The starting design is a 113-residue nanobody (VHH) directed at a toxin of the RelE/ParE family, from a type II toxin-antitoxin system in Saprospirales. At the outset, the prediction cannot place it on the target with confidence.

Target sequence: MAQTYQVVVTPQAEESLDAIVGYLLETASDAVAERVRAGIIEEIRGLSNMPQRHGLLQGVDNLLITYRRALKWSYRIIFTVEEEDFLVLVIEIDHGKRNPEELKNVLL

Starting nanobody: QVQLQESGGGLVQAGGSLRLSCAASGNTFVTPLMGWYRQAPGKEREFVAAINRKGKTIYADSVKGRFTISRDNAKNTVYLQMNSLKPEDTAVYYCASIVLGYWGQGTQVTVSS

Modelled complex:
């Protein structure tokens, strides 16, 4: 039977999601913003199952923490898997064209 | 959420030793990456050391061989053993739960000549 992981969203990731939604409300529509919010939330919820199926985050070298990313449209959901506690920590959500140097600063 | 409390700072002579402690509370799981940063007056906060849940460590070059980070997962506490202290180690030392983004209040370390 496949192991279910607890998924926890950090305050940083919550702020990033709020910023994404706010940007879409300003630049697109309420409908687009809500669809993106719902889609990202659904993808995050899905990390409770087989989170290791998602690939490693490229462009970030950290010897102490393995970062993975899940993709929803052009957004990246950046997370870690703590196998000993069956825990997924969602630490950041960004648009996939973000400069890797800027992302590394947010991650550490 | 998570609260971090540092202790063990103080005044010490150059060449001496000091041990800092940081207790994490308010979470329901072992913190995955803990670390220490420091900030001297008029300078930017700088990385000192980090340790993951399994005990793997990384150190800033300026402290390698002199400082040792360790952790007690049962107590959710991280330690920084500081040996061969130099006046340039004088700073406020901050404990951090790096992945979770929480910081302690800081503890002053002063190394006299």
């Amino acid at each position: 039977m496949a192991q279910t992981y607890q998924v926890v969203v950090t305050p940083q990731a919550e702020e990033s999601l709020d910023a994404i939604v706010g940007y879409l409300l300003e630049t697109a529509s309420d409908a687009v913003a809500e669809r993106v919010r719902a889609g990202i939330i659904e993808e995050i919820r899905g990390l409770s199952n087989m989170p290791q199926r998602h690939g490693l985050l490229q462009g970030v070298d950290n010897l102490l923490i393995t970062y993975r990313r899940a993709l929803k449209w052009s957004y990246r959901i950046i997370f870690t898997v703590e196998e000993e506690d069956f825990l997924v920590l969602v630490i950041e959500i960004d648009h996939g064209k973000r400069n890797p140097e800027e992302l590394k600063n947010v991650l550490l | 959420q998570v609260q971090l409390q540092e202790s063990g700072g103080g005044l010490v002579q150059a060449g001496g030793s000091l041990r800092l402690s940081c207790a994490a509370s308010g979470n329901t799981f072992v913190t995955p990456l803990m670390g220490w940063y420091r900030q001297a007056p008029g300078k930017e906060r700088e990385f000192v050391a980090a340790i993951n849940r399994k005990g793997k460590t990384i150190y800033a070059d300026s402290v390698k061989g002199r400082f040792t980070i360790s952790r007690d997962n049962a107590k959710n506490t991280v330690y920084l053993q500081m040996n061969s202290l130099k006046p340039e180690d004088t700073a406020v030392y901050y404990c951090a739960s790096i992945v979770l983004g929480y910081w302690g209040q800081g503890t002053q370390v002063t190394v006299s000549s």

All structures are computed, as is every judgment of whether binding rises, falls or holds. Residues are numbered sequentially along each chain, without an antibody numbering scheme. Each step mutates the running best nanobody and is compared with it.

## Step 1: position 29

Does the variant with Phe29 to Tyr, in CDR1, hold the target as well as before? No, it is predicted to hold less well. Neither version has a reliable pose, so contacts cannot explain the hydroxyl's effect.

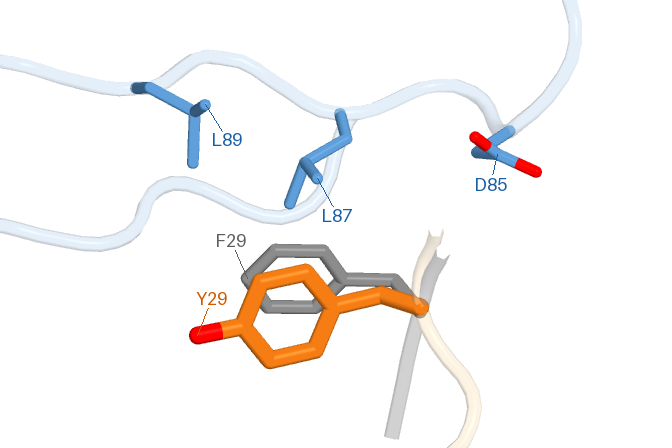
Phe29 to Tyr near target Asp85, Leu87 and Leu89, with the old side chain gray, the new one orange and target residues blue. In every panel, a dashed line is a polar contact in that particular model; only those that persist from model to model count as bonds in the text.

## Step 2: positions 57 and 99

Would Thr57 to Ile in CDR2, with Val99 to Thr in CDR3, give a firmer grip? No, the modelled grip is weaker. The placement remains uncertain, and neither mutation can be singled out.

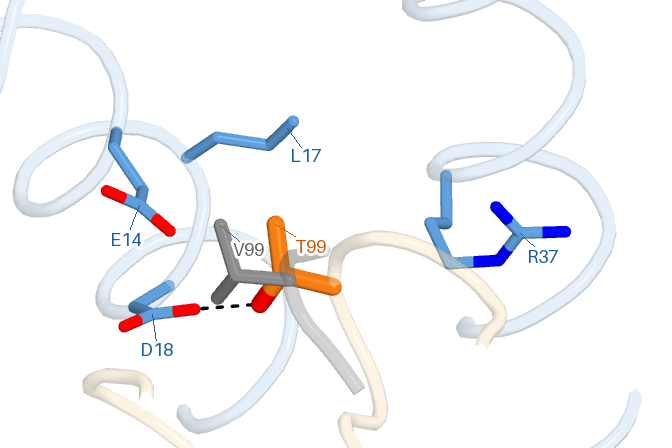
Val99 to Thr, with the old binder laid onto the new pose, near target Glu14, Leu17, Asp18 and Arg37.

## Step 3: position 99

Is binding lost with Val99 to Leu? No, predicted binding improves, and this becomes the running best. A credible pose appears, with Leu99 against the target's Ile65, Tyr67 and Ile91. Leucine is one carbon longer than valine and may reach this hydrophobic patch more easily.

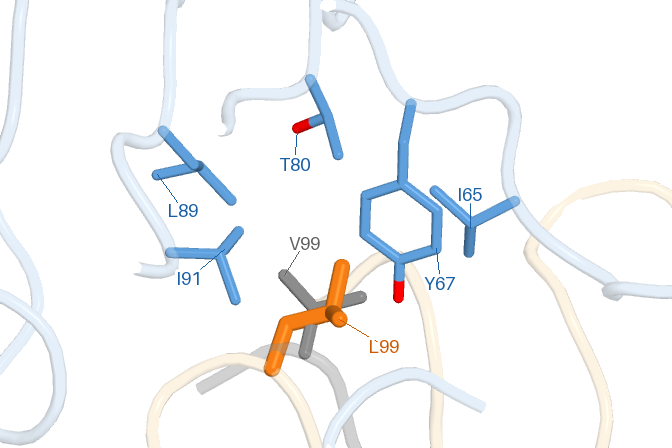
Val99 to Leu beside target Ile65, Tyr67, Thr80, Leu89 and Ile91.

## Step 4: positions 29 and 32

Do Phe29 to Tyr and Pro32 to Val, both in CDR1, improve binding? Yes, computed binding goes up, and both are kept. Phe29 rests on target Leu87, while Tyr29 also reaches Leu89. Val32 retains proline's contact with target Glu82 but gives up Leu89. Either mutation could be responsible; tyrosine's earlier setback came in a design with no settled pose.

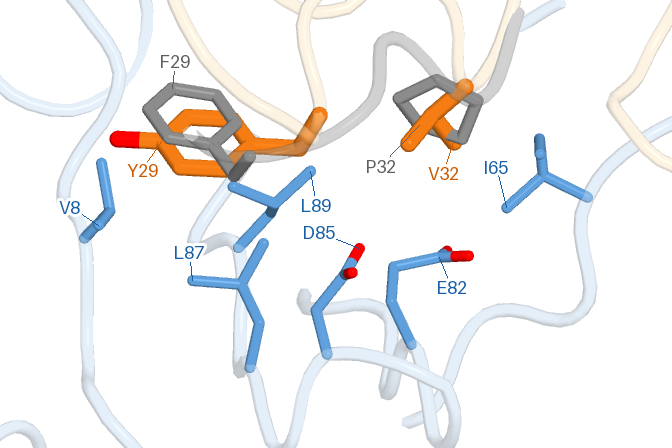
Phe29 to Tyr and Pro32 to Val among target Val8, Ile65, Glu82, Asp85, Leu87 and Leu89.

## Step 5: position 33

Does the nanobody hold on as well with Leu33 to Gln, in CDR1? No, its predicted hold is far weaker. Leu33 nestles against the target's Leu64, Ile65 and Leu108, whereas with glutamine the whole pose becomes uncertain. A polar amide probably suits this greasy cluster poorly.

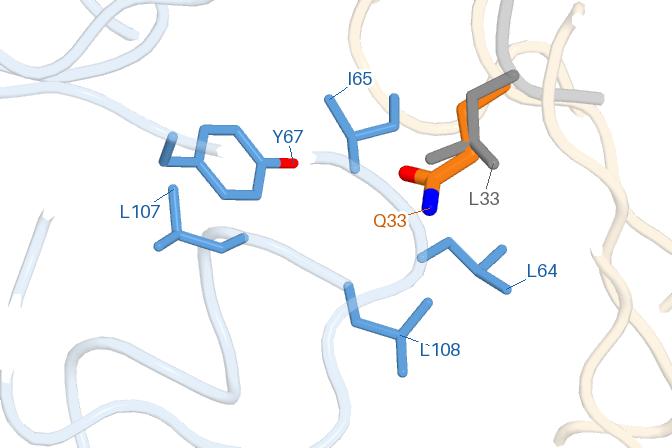
Leu33 to Gln near target Leu64, Ile65, Tyr67, Leu107 and Leu108.

## Step 6: positions 29 and 51

Would Tyr29 to Ser, with Ile51 to Val in CDR2, tighten the grip? No, it is expected to loosen. Serine only grazes target Asp85 and Leu87, where tyrosine covers Leu87 and Leu89. Val51 loses isoleucine's faint touch on target Leu64. The binder's Arg53 also loses its salt bridge to target Glu84, and its Lys56 leaves Leu64. Removing the ring is a plausible cause, though not an isolated one.

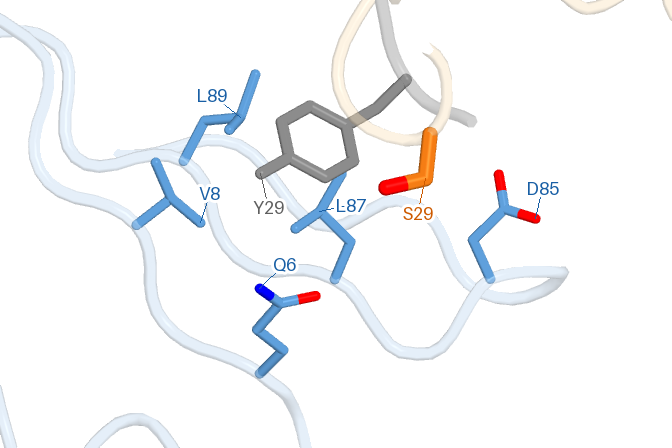
Tyr29 to Ser near target Gln6, Val8, Asp85, Leu87 and Leu89.

## Step 7: position 100

Does binding suffer with Leu100 to Phe, in CDR3? No, the prediction improves, and Phe100 is carried forward. Leucine meets only target Leu89, while the broader ring spans Val8, Thr10 and Leu89. The binder's Tyr29 gains target Val8, and its Val32 gains Leu89. This wider coverage seems to outweigh two losses: the binder's Arg53 parts from target Glu84, and its Leu99 from Ile65.

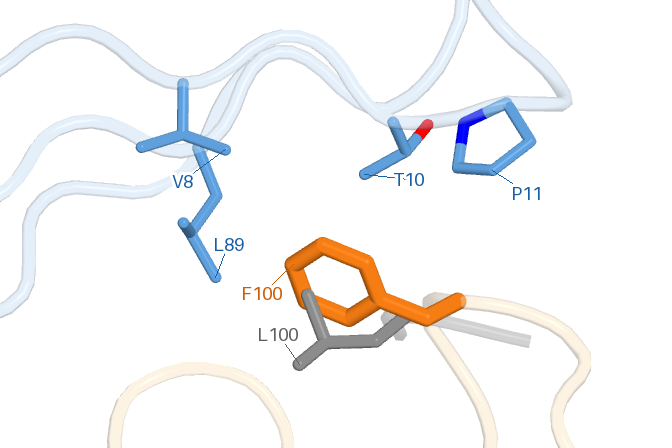
Leu100 to Phe beside target Val8, Thr10, Pro11 and Leu89.

## Step 8: position 29

Does Tyr29 to Asp make a better binder? No, modelled binding is far worse. Tyrosine lies across target Val8 and Leu87, but aspartate keeps only Val8. It probably pays both for the missing ring and for bringing a charge onto a hydrophobic surface.

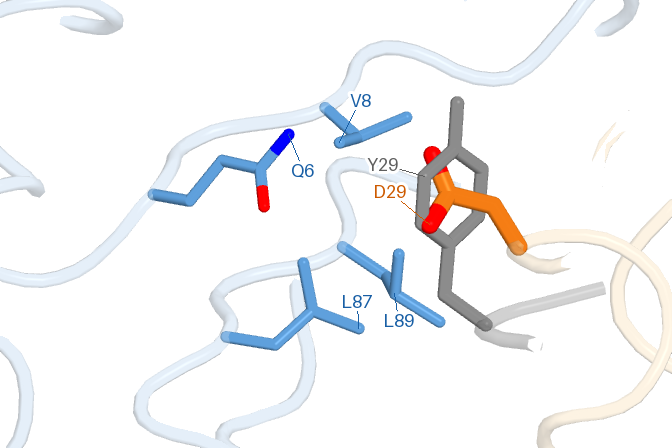
Tyr29 to Asp near target Gln6, Val8, Leu87 and Leu89.

## Step 9: position 56

Does the hold survive Lys56 to Asn, in CDR2? Yes, it is predicted to be about the same, and the running best keeps lysine. Lysine leans on target Leu64, which the shorter asparagine merely brushes, so this contact appears to contribute little.

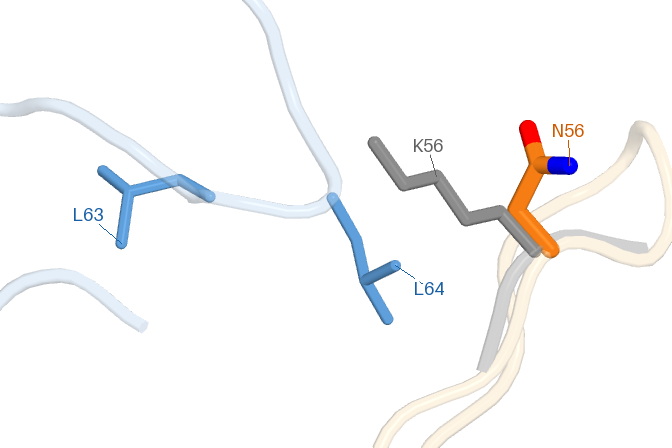
Lys56 to Asn beside target Leu63 and Leu64.

## Step 10: position 29

Would Tyr29 to Met grip more firmly? No, less firmly in the prediction. Both side chains touch target Val8 and Leu87, so the contacts alone do not explain it. A flat, rigid ring may fit better than a flexible chain.

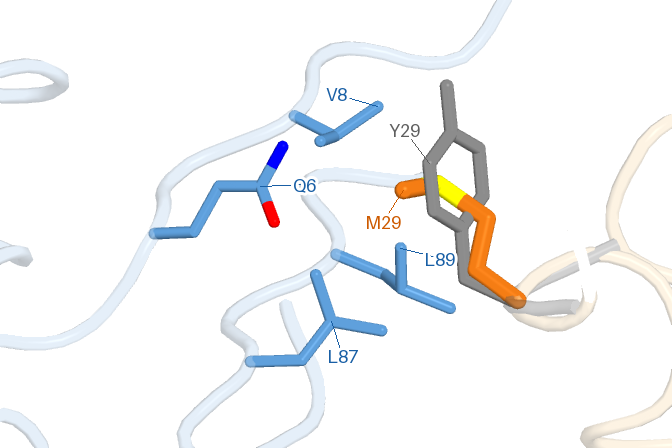
Tyr29 to Met near target Gln6, Val8, Leu87 and Leu89.

## Step 11: positions 32 and 99

Is binding lost with Val32 to Thr and Leu99 to Asn? Yes, computed binding falls sharply. Thr32 keeps target Glu82 and Leu89 and adds Leu87, while Asn99 still meets Ile91. However, the binder's Leu33 loses target Ile65, and its Asn52 loses a hydrogen bond to the backbone of target Leu64. Both mutations put polar groups against hydrophobic residues, a likely cost that cannot be divided between them.

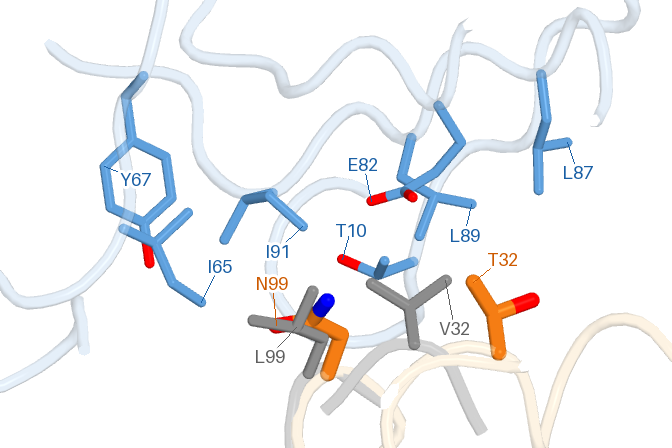
Val32 to Thr and Leu99 to Asn among target Thr10, Ile65, Tyr67, Glu82, Leu87, Leu89 and Ile91.

## Step 12: positions 29 and 50

Do Tyr29 to Gly and Ala50 to Leu, the latter in CDR2, strengthen binding? No, predicted binding weakens. Glycine gives up target Val8 and only skims Leu87 and Leu89, although the binder's Thr28 now settles on Leu87. Ala50 lightly touches target Leu64 and Leu108, while Leu50 presses on Leu64 alone. The new contacts may fail to make up for the ring, but Leu50 could carry its own cost.

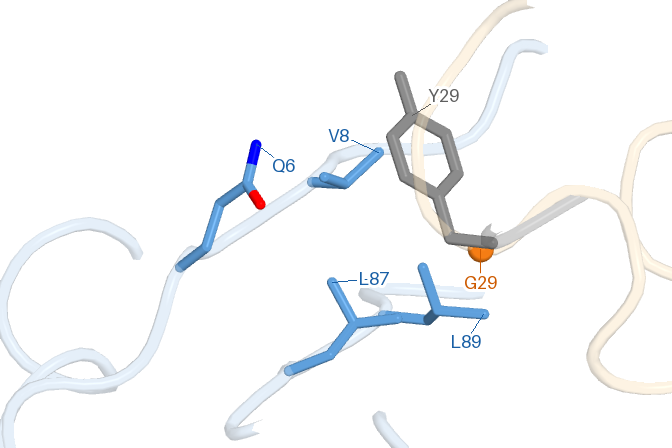
Tyr29 to Gly near target Gln6, Val8, Leu87 and Leu89.

## Step 13: positions 30 and 58

Does the variant with Val30 to Tyr in CDR1 and Ile58 to Glu in CDR2 hold on as well? Yes, and even better in the model, so both join the running best. Position 30 has no consistent target contact with either residue, and position 58 rests on target Leu64 with both. The contacts leave the gain unexplained.

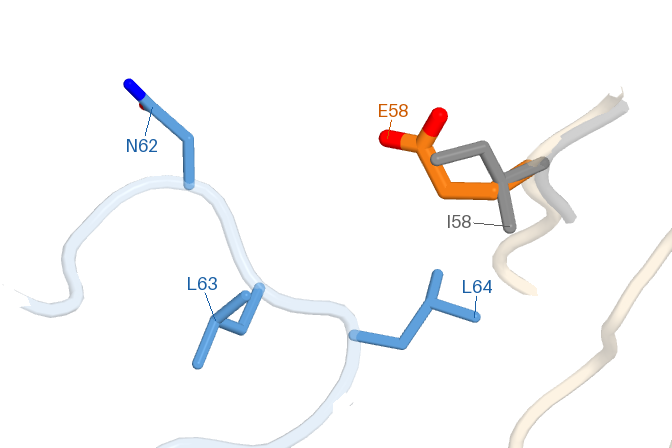
Ile58 to Glu beside target Asn62, Leu63 and Leu64.

## Step 14: positions 33 and 100

Would Leu33 to Trp with Phe100 to Tyr give a firmer hold? No, the expected hold is much weaker. Leu33 sits on target Leu64, Ile65 and Leu108, and Phe100 on Val8, Thr10 and Leu89, but the variant has no dependable pose. Tryptophan may be too bulky, the new hydroxyl may be unwelcome, or both.

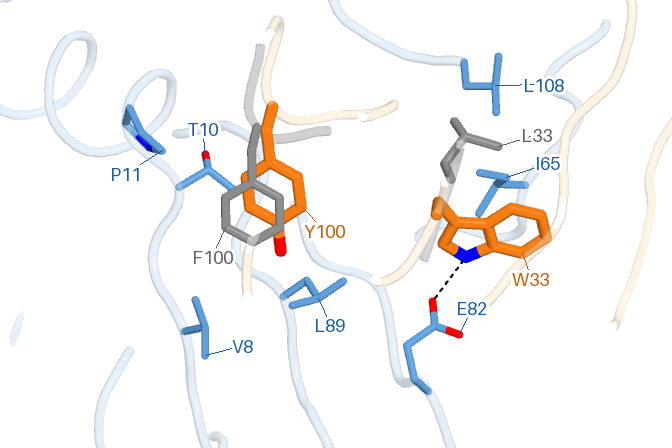
Leu33 to Trp and Phe100 to Tyr among target Val8, Thr10, Pro11, Ile65, Glu82, Leu89 and Leu108.

## Step 15: position 32

Does Val32 to Ala cost any binding? Yes, predicted binding declines. Valine fits against target Glu82 and Leu89, which alanine hardly reaches. Losing two carbons probably leaves a gap.

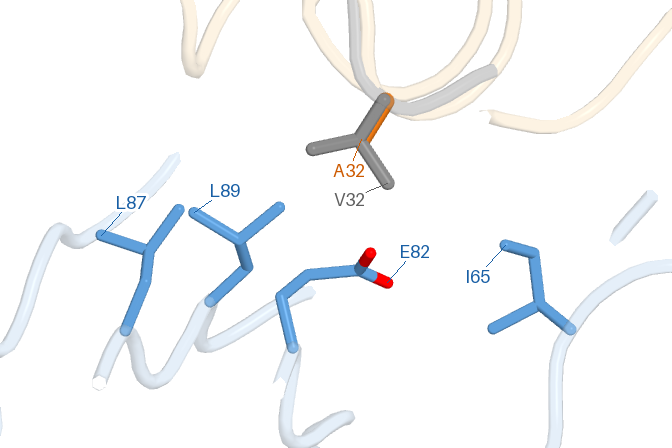
Val32 to Ala near target Ile65, Glu82, Leu87 and Leu89.

## Step 16: positions 52 and 57

Do Asn52 to Asp and Thr57 to Ser, both in CDR2, improve binding? No, computed binding is far worse. Asn52 hydrogen-bonds to the backbone of target Leu64, whereas Asp52 only brushes Ile65. Position 57 grazes Leu64 either way. Aspartate lacks asparagine's side-chain hydrogen-bond donor, making it the likelier cause, though it is not tested alone.

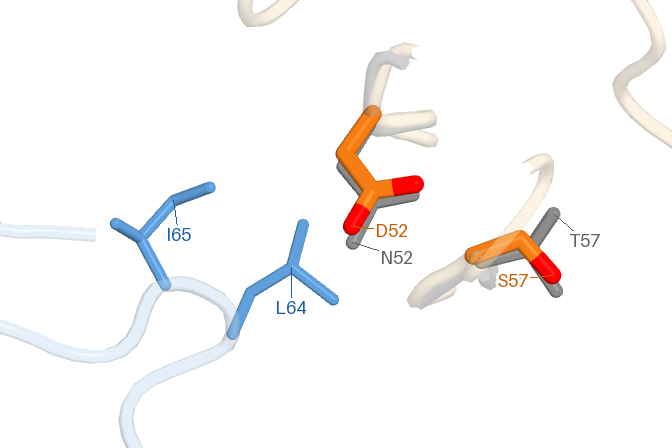
Asn52 to Asp and Thr57 to Ser beside target Leu64 and Ile65.

## What this target wants

The overall best comes from step 13 and carries Phe29 to Tyr, Val30 to Tyr, Pro32 to Val, Ile58 to Glu, Val99 to Leu and Leu100 to Phe. It is predicted to bind far better than the start, with moderate confidence in the interface.

Final nanobody: QVQLQESGGGLVQAGGSLRLSCAASGNTYYTVLMGWYRQAPGKEREFVAAINRKGKTEYADSVKGRFTISRDNAKNTVYLQMNSLKPEDTAVYYCASILFGYWGQGTQVTVSS

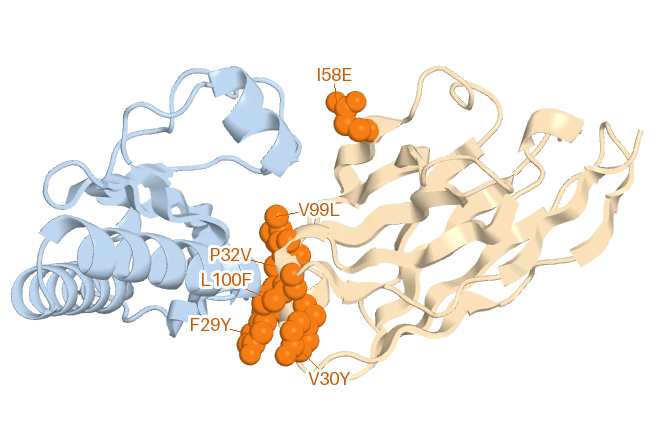
The final complex, with the target pale blue, the binder pale orange and side chains that differ from the start as orange spheres.

The predictions favor hydrophobic coverage of two target surfaces. On the strands, they favor aromatic rings at binder positions 29 and 100, with Tyr29 on target Val8 and Leu87, and Phe100 on Val8, Thr10 and Leu89. Medium-sized aliphatic side chains complete the fit, with the binder's Val32 against target Glu82 and Leu89, and its Leu99 on Ile91.

On the target's loops, they favor leucine at binder position 33, against Leu64, Ile65 and Leu108, and asparagine at 52 for its backbone hydrogen bond to Leu64. The binder's Ile98 also rests on target Leu108 and its Arg53 forms a salt bridge with Asp85, though neither is varied. Binder position 56 accepts lysine or asparagine, while Tyr30 and Glu58 are supported only as a pair.

The predictions argue against replacing the ring at 29 with a small, flexible or charged residue, shrinking 32, or making 33 polar. Judging only from paired mutations, they also discourage polar residues at 32 and 99, tryptophan at 33 with tyrosine at 100, and aspartate at 52.